Q: A tryptophan beside the catalytic cysteine marks this site on peptide methionine sulfoxide reductase MsrA, and the binder is a 64-residue minibinder.

The target sequence is: MEKATFAAGCFWGVEAAFREVEGVISTRVGYTGGSTPNPSYKEVCTGRTGHAEAVEITYDPQIISYEEMLKIFWNIHDPTTSNRQGSDIGTQYRSAIFYHDKKQKETALSCFHKLQESGKFKTIVTEIEPVSEFYPAEDYHQQYFEKMGICSSGKCGWK

The starting design is: QSQFQEFISLSRRAHEIILFEGAESKKGKELLKEIKKKFKEFKEEIKNGDYKKAIEFLKKFLEQ

What kind of evidence is there?

A: Every structure and outcome here is a computed prediction, with nothing measured at the bench. The starting design has no reliable placement on the target, so its residues have no contacts to assign.

Q: The first candidate makes F4->L, Q5->I and L19->E in the binder's first helix. What happens?

A: Predicted binding is about unchanged, and the binder remains unplaced. The start stays as the working design.

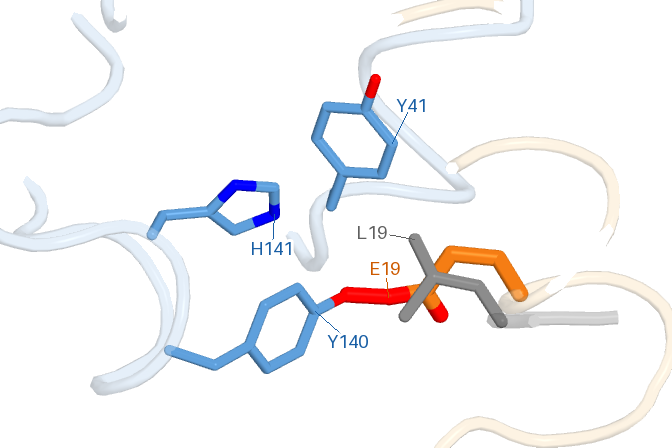
L19->E near target Y41, Y140 and H141, with the old side chain gray, the new one orange and target residues blue. Only one of the repeated predictions is pictured each time, with dashes for its possible hydrogen bonds; the description keeps to bonds found in a majority of the models.

Q: What about R12->K and L19->M in that helix, with I46->V in the second?

A: These conservative swaps leave the modelled interaction much as it was, still without a dependable pose.

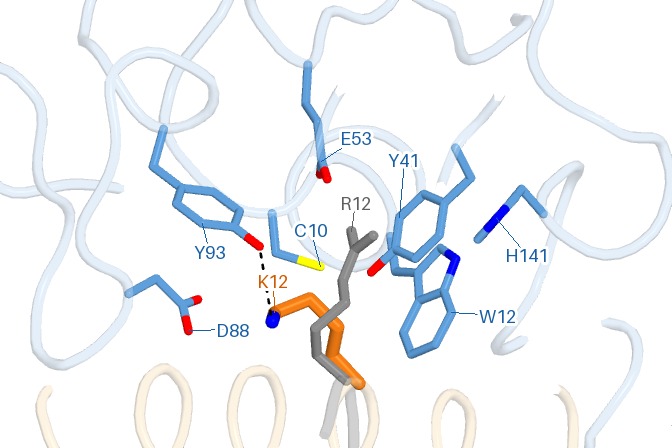
R12->K with target C10, W12, Y41, E53 and D88.

Q: Next are Q1->D at the binder's tip, and S11->I and R12->Y in the first helix.

A: This candidate is predicted to bind worse. With no settled contacts before or after, the cause is unclear.

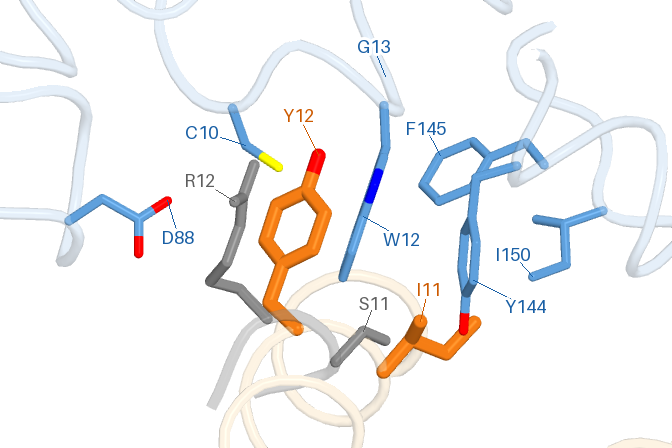
R12->Y and S11->I with target C10, W12, D88 and F145.

Q: And K36->R alone, in the second helix?

A: Predicted binding is essentially the same. The positive charge remains, as does the uncertain placement.

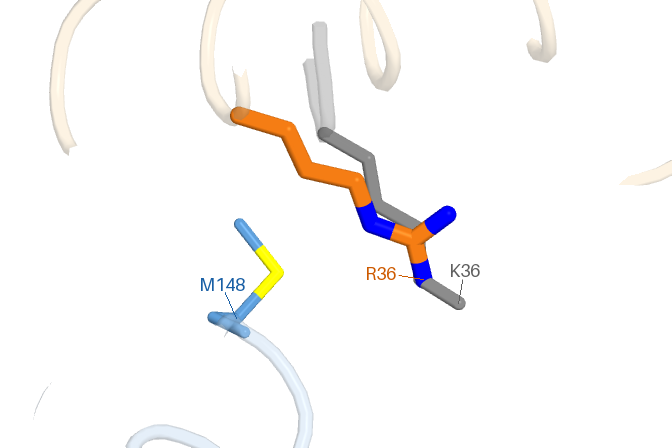
K36->R beside target M148.

Q: L19->A trims a first-helix leucine to a methyl group. Does that matter?

A: The modelled interaction holds about level, and no clear binding mode emerges.

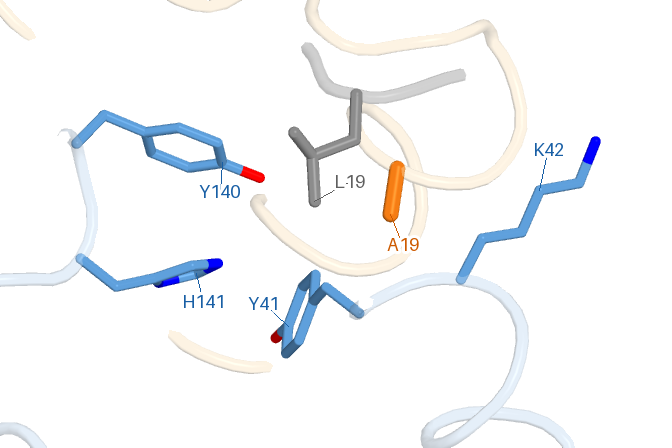
L19->A near target Y41, K42, Y140 and H141.

Q: How about F7->L and R12->I, with Y51->W in the third helix?

A: Predicted binding is reduced, again without a trustworthy pose. Both weaker candidates so far remove the positive charge at binder position 12, but their other mutations could be responsible.

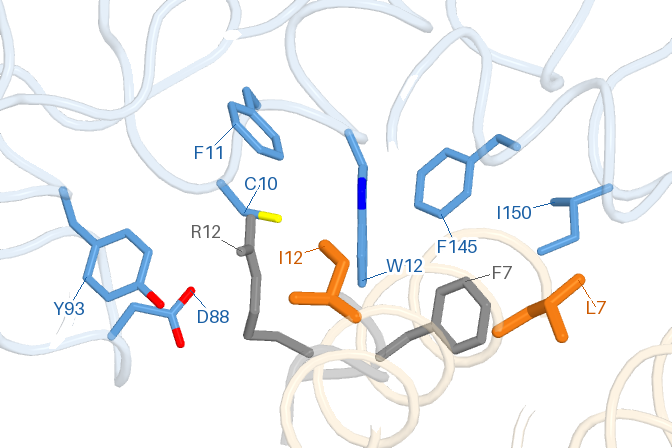
R12->I and F7->L with target C10, W12, D88, F145 and I150.

Q: S11->W and I46->F add aromatic bulk to the first and second helices, alongside L19->E. The result?

A: Predicted binding is roughly unchanged, and the larger rings find no definite partners.

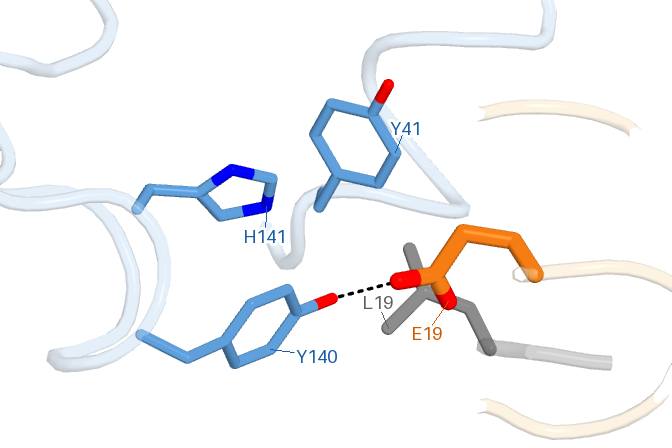
L19->E near target Y41, Y140 and H141.

Q: What do E16->W, K43->A and Y51->I do, one in each helix?

A: The candidate is predicted to bind about as well as the start and is likewise unplaced, so nothing carries forward.

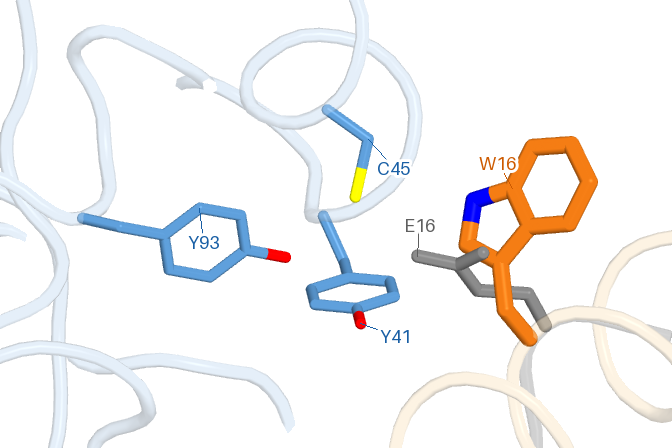
E16->W with target Y41, C45 and Y93.

Q: K47->D reverses a charge in the second helix, where the lysine has no assignable partner. What follows?

A: The modelled interaction gets much stronger, and this becomes the working design. The binder now docks in a defined way. Its D47 hydrogen-bonds to the backbone of target C151 and to S153, and makes a main-chain hydrogen bond with K155. A carboxylate can accept hydrogen bonds from this loop, which lysine's amine cannot, so it plausibly anchors the helix.

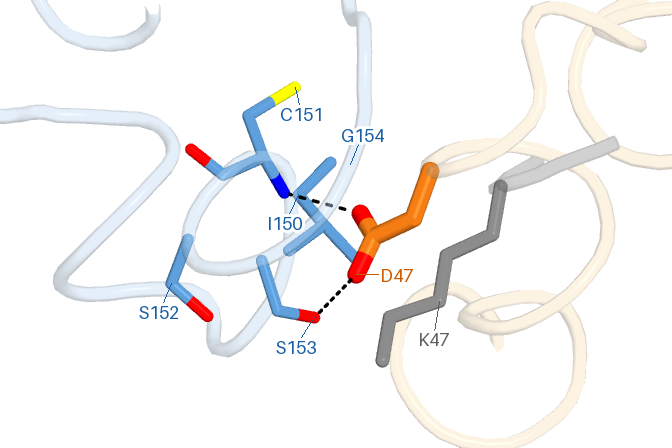
K47->D beside target I150, C151, S152, S153 and G154.

Q: Binder I46, next door, rests against target I150. What does I46->T do?

A: It is predicted to bind far more weakly and is dropped. Threonine still reaches I150, but the first helix rearranges its contacts. Binder S11 leaves target W12, and R13 and H15 lose hydrogen bonds to S87 and Y144, although R12 gains Y93 and H15 gains Y140. A smaller, polar side chain probably supports this docked arrangement less well.

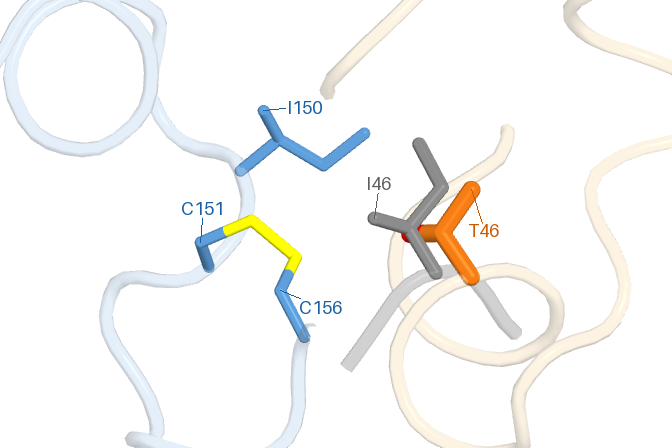
I46->T with target I150, C151 and C156.

Q: Binder F4, early in the first helix, lies against target G13, C156 and G157. And F4->M?

A: Predicted binding is improved, so M4 joins the working design. Methionine settles against target W158, where a flexible sulfur-containing chain may suit the aromatic ring. Binder D47 and Y51 gain hydrogen bonds to the backbone of G157 and C156, while D47 loses S153 and K43 loses G149 and S152. The benefit may partly reflect this resettling against the loop.

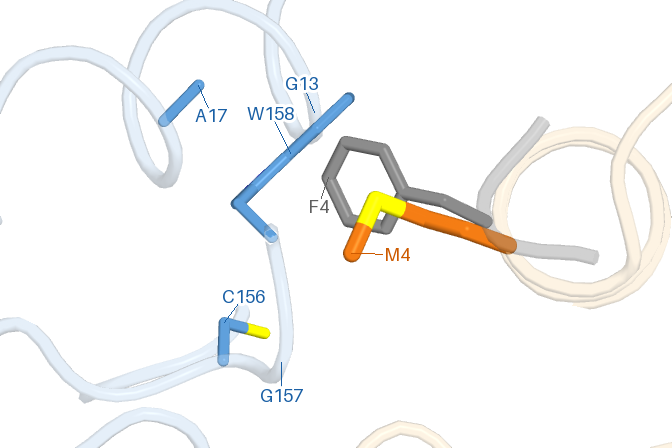
F4->M with target G13, C156, G157 and W158.

Q: Now Q5->R, I8->V and H15->F, all in the first helix. Q5 hydrogen-bonds to the backbone of target I76, and I8 touches C10, G13 and F145. H15 sits against W12, Y140 and Y144, hydrogen-bonding to the last.

A: Predicted binding is much weaker, and the candidate is set aside. The binder no longer has a reliable placement, and this result alone cannot apportion blame.

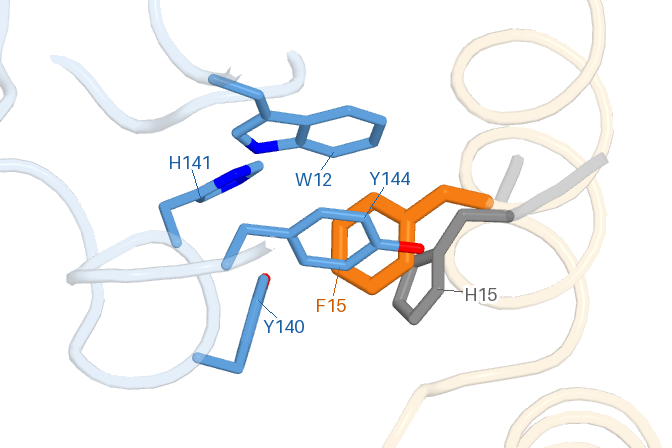
H15->F with target W12, Y140, H141 and Y144.

Q: What about Q5->R by itself, replacing the glutamine bonded to target I76?

A: The modelled interaction gets far weaker, so Q5 stays. Arginine only grazes target I76, H77 and Q85, and a regained hydrogen bond from binder K43 to S152 does not compensate. Glutamine's neutral amide seems to fit that backbone where a longer, charged chain does not. This mutation could alone account for the previous loss.

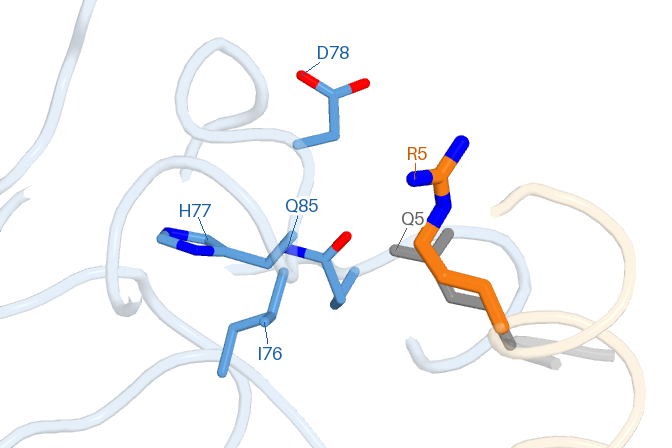
Q5->R with target I76, H77, D78 and Q85.

Q: Another candidate combines H15->F, L32->H and Y51->F, one per helix. H15 has its aromatic neighbors and its bond to target Y144, L32 touches M148, and Y51 hydrogen-bonds to the C156 backbone.

A: It is predicted to bind more tightly, and all three mutations carry forward. F15 nestles among target W12, Y140, H141 and Y144. H32 keeps M148 and takes over hydrogen bonding to Y144, while F51 merely brushes C156. Elsewhere, binder M4 gains G157, K40 gains G149 and L19 leaves Y140. A phenyl ring in the aromatic cluster with a polar partner nearby looks favorable, but no mutation is isolated.

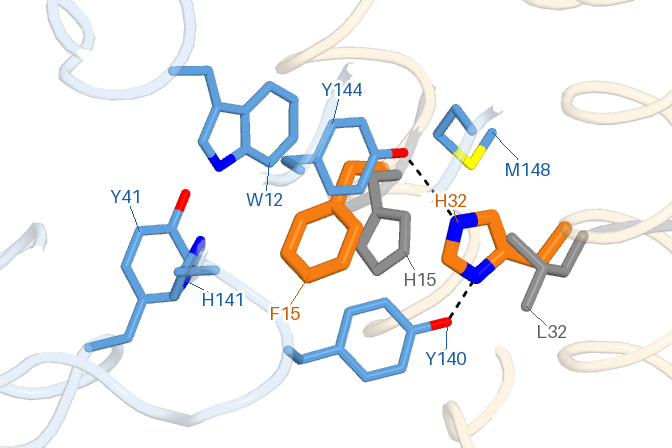
H15->F and L32->H with target W12, Y140, H141, Y144 and M148.

Q: Then Q5->M, S9->E and F39->M? Q5 holds the target I76 backbone, S9 hydrogen-bonds to S87 and D88, and second-helix F39 covers M148 and I150.

A: Predicted binding is greatly reduced, and the working design stands. M5 touches target Q85 but loses the backbone bond, and M39 keeps only M148. E9 retains S87 but puts its negative charge near D88. Binder R12 abandons Y41 and its salt bridge with E53 to pair with D88, while L19 regains Y140. Charge repulsion, lost packing and the missing glutamine could each contribute.

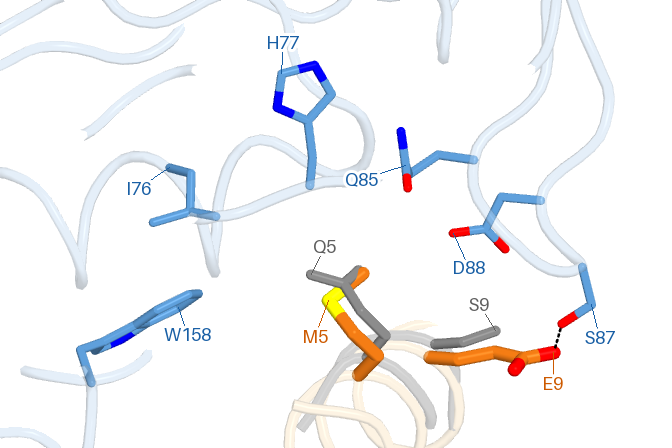
S9->E and Q5->M with target I76, Q85, S87 and D88.

Q: Consider I8->V, A23->L and K40->L. I8 touches target C10, G13 and F145, loop residue A23 has no consistent partner, and second-helix K40 lies against G149.

A: This candidate is predicted to bind better and becomes the working design. V8 and L40 keep their predecessors' partners, and L23 reaches target Y140. Binder K43 recovers its bond to the G149 backbone, while M4 loses G157. Extra nonpolar cover on Y140 is a plausible reason, though the mutations arrive together.

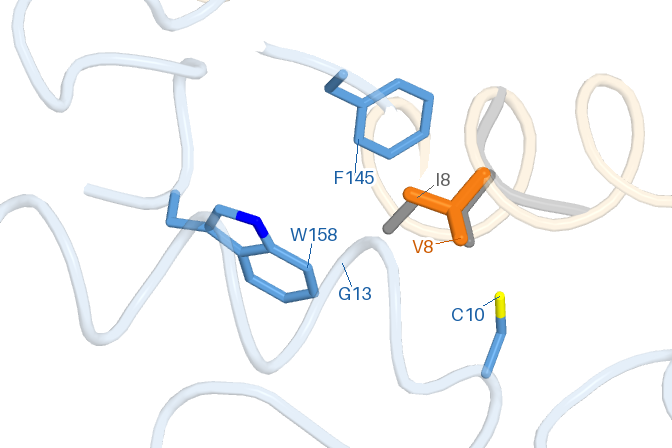
I8->V with target C10, G13, F145 and W158.

Q: What of H32->M, I35->V and D47->E in the second helix? H32 contacts target Y144 and M148, hydrogen-bonding to the tyrosine. I35 touches M148, and D47 bonds to the C151 backbone.

A: Predicted binding is about unchanged, so these are not kept. M32 and V35 both touch M148, and E47 preserves the C151 bond, suggesting either acid can serve. Both position 32 and F15 lose contact with target Y144, so that hydrogen bond appears dispensable in this combination.

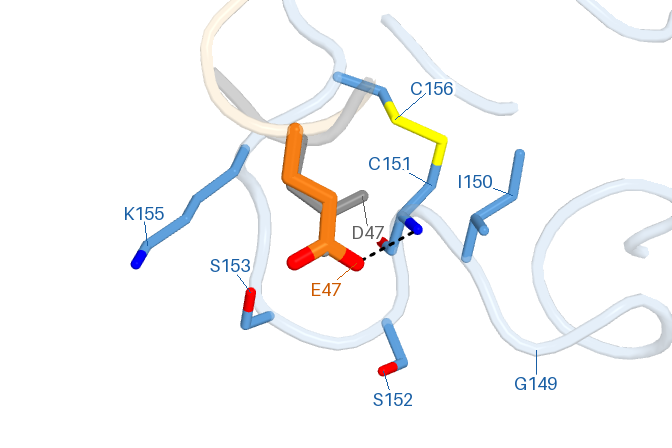
D47->E with target I150, C151, S152, S153 and K155.

Q: Which design comes out best overall?

A: The one carrying F4->M, I8->V, H15->F, A23->L, L32->H, K40->L, K47->D and Y51->F. It has a confidently modelled interface and is predicted to bind far more tightly than the start.

Its sequence is: QSQMQEFVSLSRRAFEIILFEGLESKKGKELHKEIKKKFLEFKEEIDNGDFKKAIEFLKKFLEQ

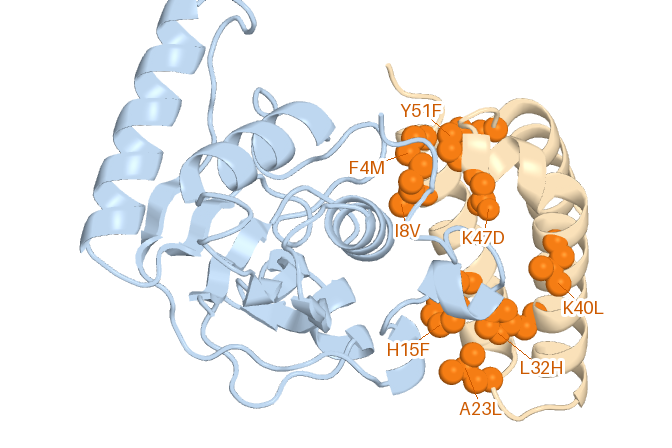
The whole final complex, with the target pale blue, the binder pale orange and side chains that differ from the start as orange spheres.

Q: What does this target want from a binder?

A: The predictions favor an acid at binder position 47 to meet the backbone of target C151, glutamine at 5 for the I76 backbone, and isoleucine at 46 against I150. Methionine at 4, against W158, does better than phenylalanine. Those preferences have single mutations behind them.

More tentatively, they favor nonpolar cover from binder V8, F15 and L23 over target F145, W12 and Y140, and from F7, I35 and F39 across F145, M148 and I150. The polar side of the site appears to suit a small serine at 9, beside target S87 and D88, and arginine at 12, reaching Y41 and E53.

They disfavor lysine at 47, arginine at 5 and threonine at 46, and probably also a negative charge at 9, next to target D88.